A binder for this site on a type II toxin-antitoxin system RelE/ParE family toxin faced a mixed chemical problem. The target's helices and neighboring strand exposed hydrophobic side chains among acidic and basic ones, so covering the nonpolar surface also meant accommodating charges of both signs. The binder was a nanobody of 121 residues. All structures and binding outcomes here were predictions, with no affinity measurements behind them.

Target sequence: MKTIEAAKDRDGAEQAANFIAKLERSRRRKDRDRIADIAVRFNDFAVNGRLRAPREINDLEDGIKEIKAGDVRLPFYEEQAGGHRGLVRLTHGFSKKQQKCPLKEIRKAIAIRREDQQQ

Starting nanobody: QVQLVESGGGMVQPGGSLRLSCAASGFTFSDYGMGWVRRAPGKGPEWVSVILWDGGQTSYADSVEGRFTISRDNAKNTLYLQMNSLKPEDTALYYCARLPISPSGDLRQYWGQGTQVTVSS

Residues were numbered sequentially along each chain, without an antibody numbering scheme. At the start, the binder's CDR2 loop lay against target E24 and the stretch from R32 to N43, while CDR3 reached across the helices to target I4 and E5 on the strand. Framework residues covered the area around target V47. Each round altered the incumbent, the best design up to that point.

## Round 1

With W53F+Q57N, predicted affinity for the target fell. Binder W53 had rested against target E24 and I35, while binder Q57 had touched target R32 and hydrogen-bonded to D33. The smaller replacements may have fallen short of these partners, but no reliable pose emerged to confirm that. The starting design stayed.

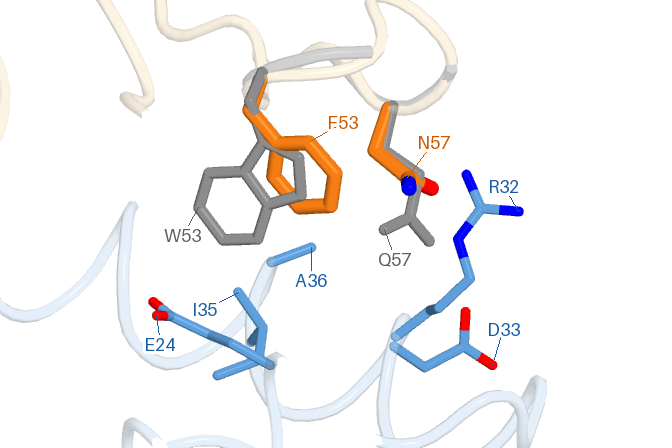
W53F+Q57N laid onto the earlier pose near target E24, R32, D33, I35 and A36, with old side chains gray, new ones orange and target residues blue. Throughout, dashed lines are the polar contacts of just the one model drawn; the text goes by what most predictions agree on, which may be fewer bonds.

## Round 2

Here is what S59W+P100I did: it lowered predicted affinity. Binder S59 had only grazed target V40, and binder P100 had sat against target F42. The variant could not be placed confidently, so added bulk and the loss of proline's backbone restraint both remained possible causes.

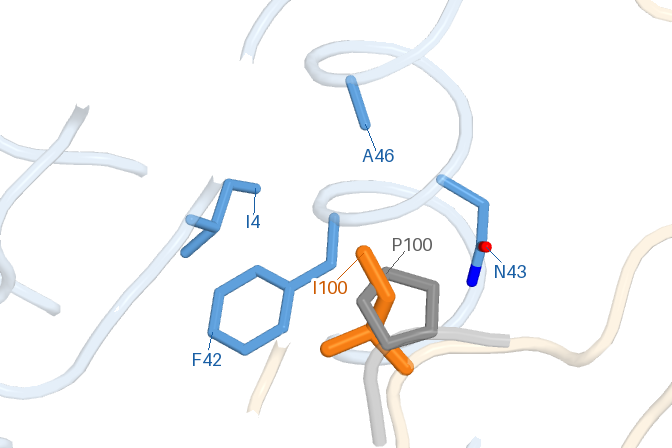
P100I with target I4, F42, N43 and A46.

## Round 3

V50Q+P103V was expected to leave binding about as it was. Binder Q50 exchanged valine's contact with target N43 for packing against A39 and V40 and hydrogen bonds to the backbone of A36 and V40. Binder V103 only brushed target A21 and E24, whereas proline had pressed against E24. Gains and losses may have cancelled, and neither substitution was kept.

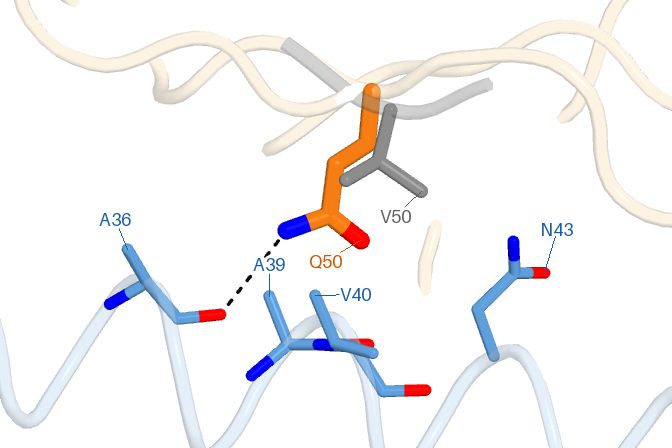
V50Q with target A36, A39, V40 and N43.

## Round 4

With W53H+S102W, computed affinity dropped. Histidine offered less surface than tryptophan for covering target E24 and I35, and a large ring replaced binder S102, whose backbone had hydrogen-bonded to target E24. Without a dependable pose, neither could be singled out.

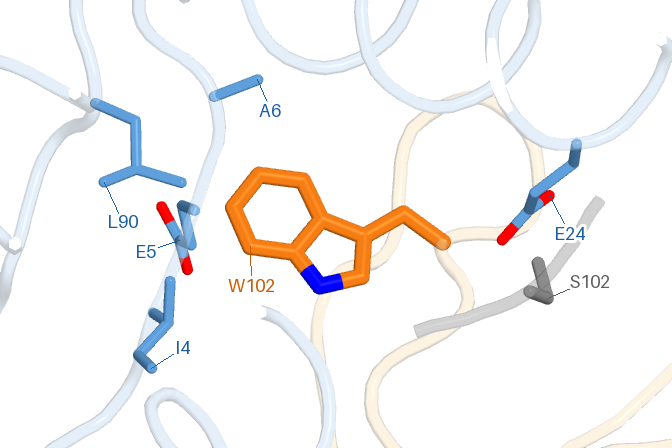
S102W laid onto the earlier pose, with target I4, E5, A6, E24 and L90.

## Round 5

What W53K+Q57R did was raise predicted affinity greatly. Binder K53 gave up target I35 but stayed against E24 and formed a salt bridge with it. Binder R57 replaced glutamine's contacts at target R32 and D33 with a salt bridge to D33. Elsewhere, binder I101 gained target F42, and binder P103 gained target R25. Pairing cations with two carboxylates plausibly helped, although their contributions could not be separated. This variant became the incumbent.

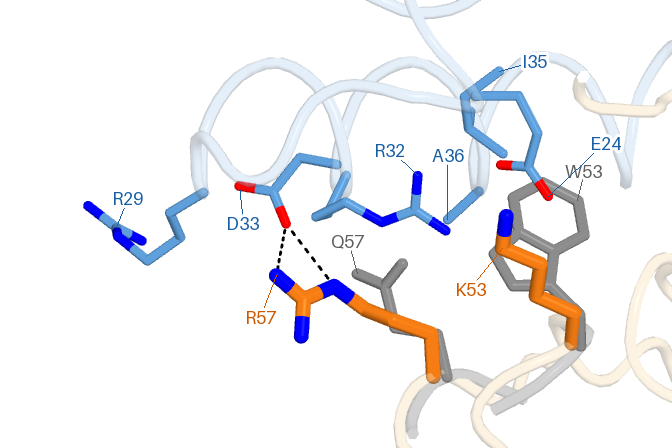
W53K+Q57R with target E24, R29, R32, D33, I35 and A36.

## Round 6

R57F+P103R was expected to weaken binding sharply. Binder F57 lay against target R32 and A36, without the salt bridge to D33. Binder R103 lost proline's contacts with target E24 and R25, making only a backbone hydrogen bond to E24. One charge pair had gone and the added charge formed none, which may explain the decline.

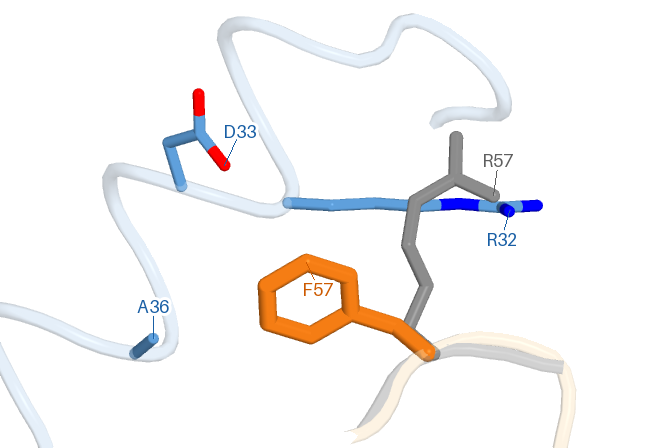
R57F with target R32, D33 and A36, the old binder laid onto the new pose.

## Round 7

With P103D+Q109Y, modelled affinity fell steeply. Binder D103 lost proline's packing and, despite a backbone hydrogen bond, put a negative charge beside target E24. Binder Y109 hydrogen-bonded to target N43 and leaned on A46, both of which glutamine had only skimmed. Repulsion between carboxylates seemed the likelier cause, and binder K53 and I101 also lost some packing.

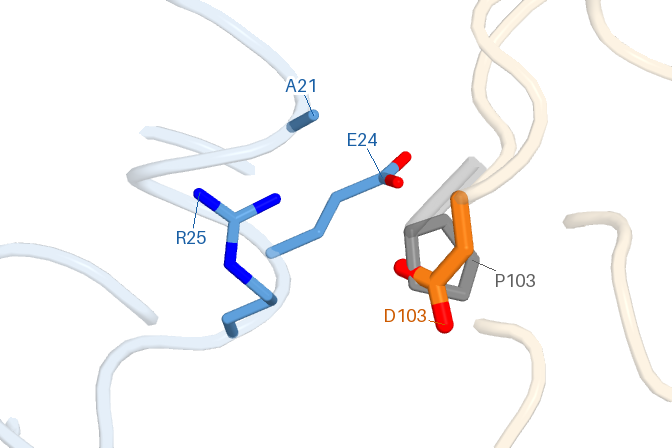
P103D with target A21, E24 and R25.

## Round 8

The effect of R57N+S102G was to lower predicted affinity. Binder N57 touched target R32 but could not replace the salt bridge to D33, and binder G102 lost serine's faint contacts. The pose shifted, drawing binder V37 and P45 off target V47. Lost charge pairing or a more flexible loop could have contributed.

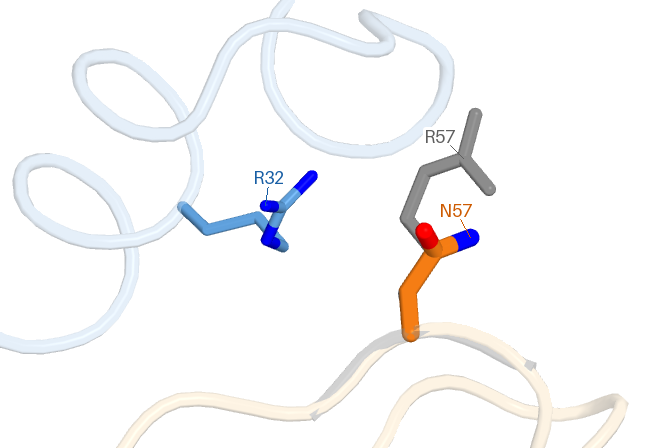
R57N with target R32, the old binder laid onto the new pose.

## Round 9

I101L+P103R was expected to weaken binding. Binder I101 had nestled among target I20, E24, I35, I38, A39 and F42. In a shifted pose, leucine merely grazed E24, and binder R103 found no lasting partner in place of proline's. Leucine is about as hydrophobic as isoleucine but branches differently, so shape may have mattered, though the arginine could equally have disturbed the loop.

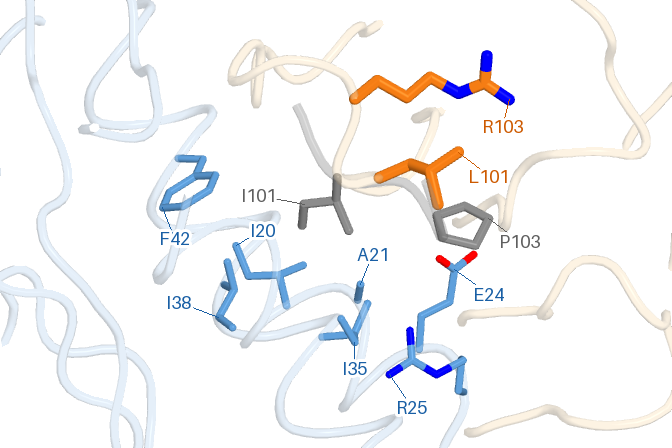
I101L+P103R with target I20, A21, E24, R25, I35, I38 and F42.

## Round 10

With K53W+P103R, predicted affinity rose. Binder W53 again covered target E24 and I35, now with a hydrogen bond to E24. Binder R103 gave up proline's hold on target R25 and took over lysine's salt bridge to E24. Binder P100 and Q109 gained contacts near the target's N-terminus, while binder I101 lost some packing.

Arginine at 103 had appeared in two losing variants alongside binder K53. Perhaps target E24 was better served by one cation and an indole ring than by two competing cations. Both substitutions entered the incumbent.

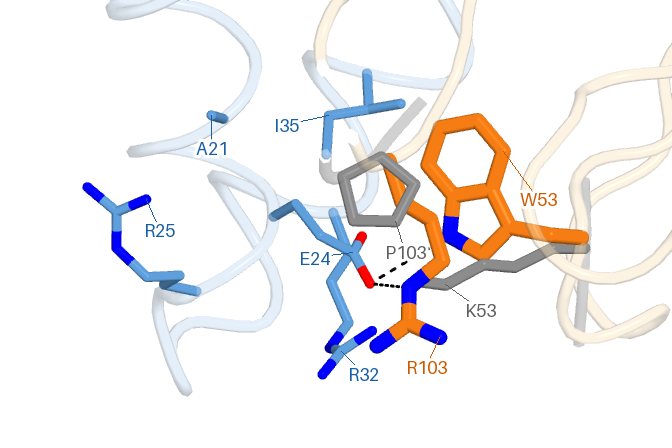
K53W+P103R with target A21, E24, R25, R32 and I35.

## Round 11

Here is what L52K+R57K did: it lowered computed affinity severely. Binder L52 had covered target I35 and A36, and binder R57 had lain along target R32 and A36, hydrogen-bonding to the R32 backbone. Placing a charge on nonpolar surface was a plausible cost, but there was no trustworthy pose to inspect.

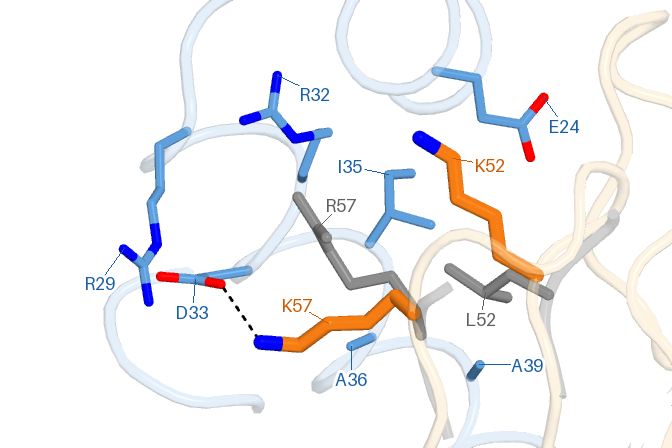
L52K+R57K with target E24, R29, R32, D33, I35, A36 and A39.

## Round 12

W53L+G105R was expected to weaken binding greatly. Binder L53 still touched target E24 but lost the hydrogen bond and the contact with I35. Binder R105 reached the backbone of target G12, where glycine had only brushed A17. That new hydrogen bond apparently did not make up for the missing indole or glycine's lost flexibility.

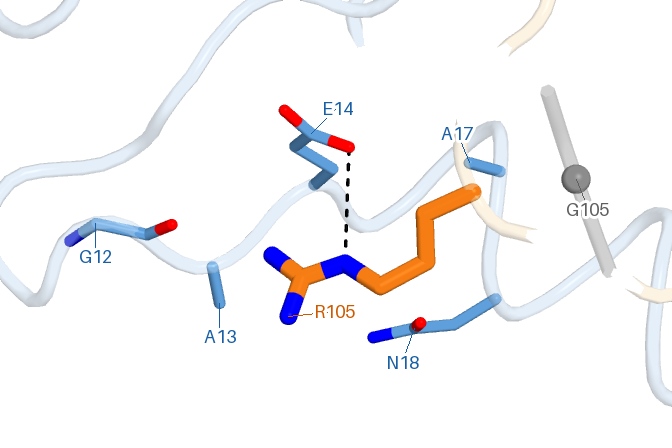
G105R with target G12, A13, E14, A17 and N18.

## Round 13

With L52F+Q109D, predicted affinity fell a long way. Phenylalanine may have been too bulky for leucine's place against target I35 and A36. Aspartate was shorter than binder Q109, which had hydrogen-bonded to the backbone of target K2, and lacked its donor group. No convincing pose was available to test either idea.

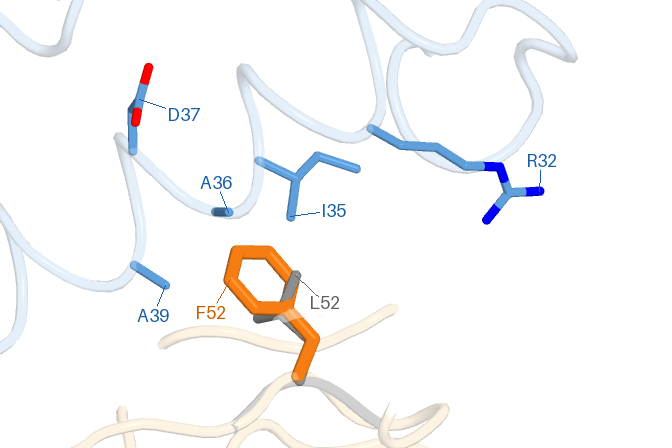
L52F laid onto the earlier pose, with target R32, I35, A36, D37 and A39.

## Round 14

The effect of R57F+R103K was to raise modelled affinity. Binder F57 left target R32 and lay across A36 and V40, a nonpolar patch suited to a phenyl ring. Binder K103 stayed against target E24 without arginine's salt bridge. Binder L107 gained target F42, and binder Q109 moved its hydrogen bond to the backbone of target I4.

In round 6, with different residues at binder 53 and 103, F57 had not reached V40, suggesting that its value depended on context. This variant became the incumbent.

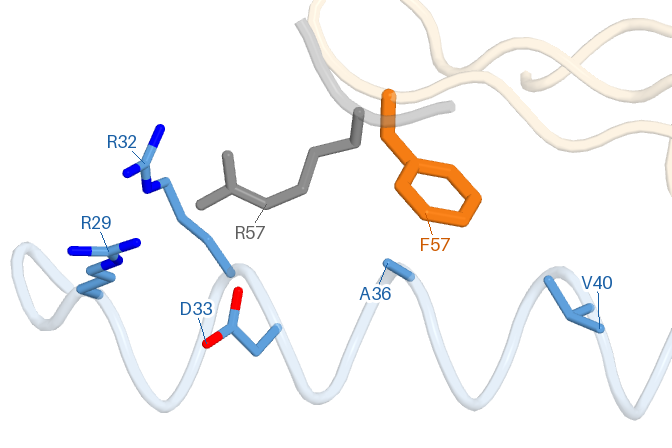
R57F with target R29, R32, D33, A36 and V40.

## Round 15

W53F+Q109V was expected to weaken binding markedly. Binder F53 kept its packing against target E24 but lost the hydrogen bond and I35. Binder V109 lost the bond to target I4 and scarcely reached N43, and the pose shifted. Neither new side chain could form hydrogen bonds, a likely part of the cost.

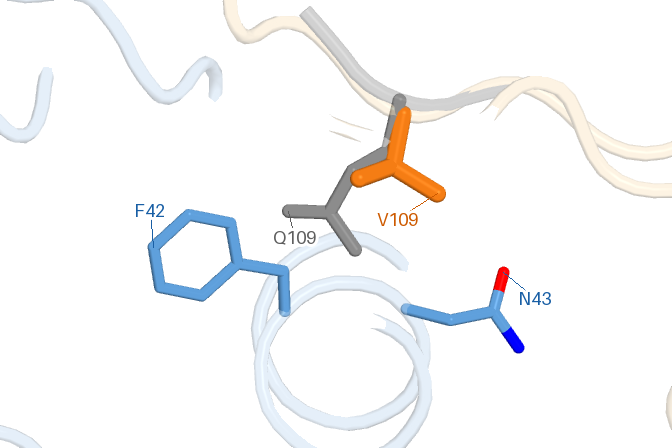
Q109V with target F42 and N43, the old binder laid onto the new pose.

## Round 16

With W53F+S104R, computed affinity dropped sharply. This time binder F53 covered both target E24 and I35, still without the hydrogen bond. Binder R104 made no stable contact where serine had skimmed target A17 and A21, and binder L99 and L107 lost packing. The result fitted a role for tryptophan's ring NH, although the arginine might also have unsettled CDR3.

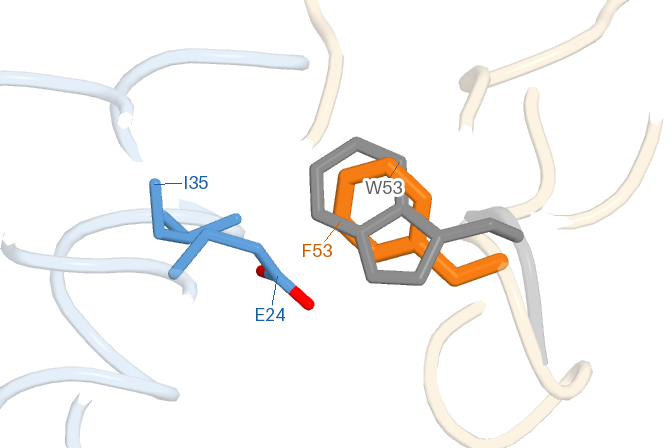
W53F with target E24 and I35.

## Round 17

What F57M+Q109L did was lower predicted affinity greatly. Binder M57 kept target A36 but lost V40. Binder L109 traded the hydrogen bond to target I4 for packing against M1, A46 and V47, while binder P45 and P100 lost target M1 and I4, respectively. The added nonpolar contact seemed a poor exchange, and the incumbent stood.

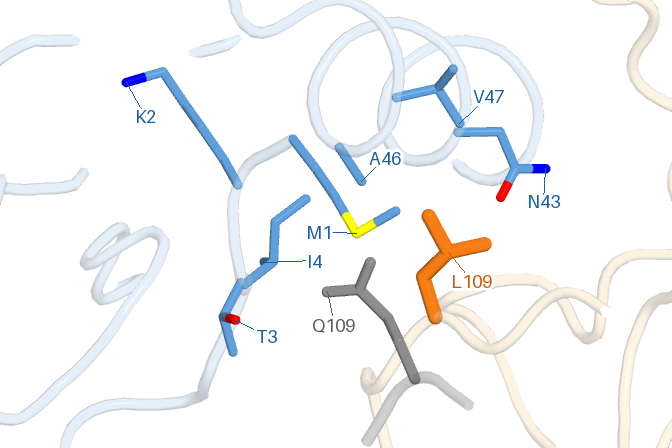
Q109L with target M1, K2, T3, I4, N43, A46 and V47.

## What the predictions favored

The best design came from round 14. It differed from the start by Q57F+P103K, had a confidently modelled interface and was predicted to bind far better.

Final nanobody: QVQLVESGGGMVQPGGSLRLSCAASGFTFSDYGMGWVRRAPGKGPEWVSVILWDGGFTSYADSVEGRFTISRDNAKNTLYLQMNSLKPEDTALYYCARLPISKSGDLRQYWGQGTQVTVSS

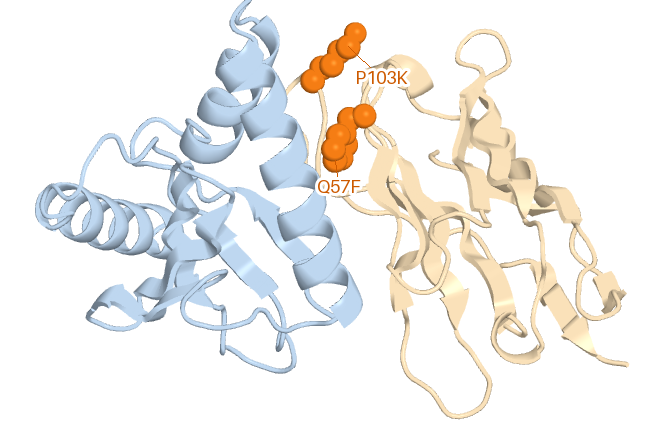
The whole final complex, with the target pale blue, the binder pale orange and the side chains of Q57F+P103K as orange spheres.

The predictions favored a largely hydrophobic face with a few well-placed polar groups. In CDR2, that meant leucine at 52 over target I35 and A36, tryptophan at 53 to cover target I35 while hydrogen-bonding to E24, and phenylalanine at 57 over target A36 and V40. Lysine at 53 with arginine at 57 offered a charged alternative that ranked lower.

In CDR3, they favored P100, I101 and L107 against the target's nonpolar surface, including I4, I20, I38 and F42. A long cation at binder 103 suited target E24 when tryptophan occupied 53, and glutamine at 109 reached the target's backbone. Framework V37, P45, W47 and W111 completed the interface around target M1, N43 and V47.

The predictions argued against an acid beside target E24, lysine or phenylalanine at binder 52, smaller rings or leucine at 53, cations at both 53 and 103, and the replacements tried at 100, 101 and 109. Because every substitution came paired with another, these preferences were inferences from combinations.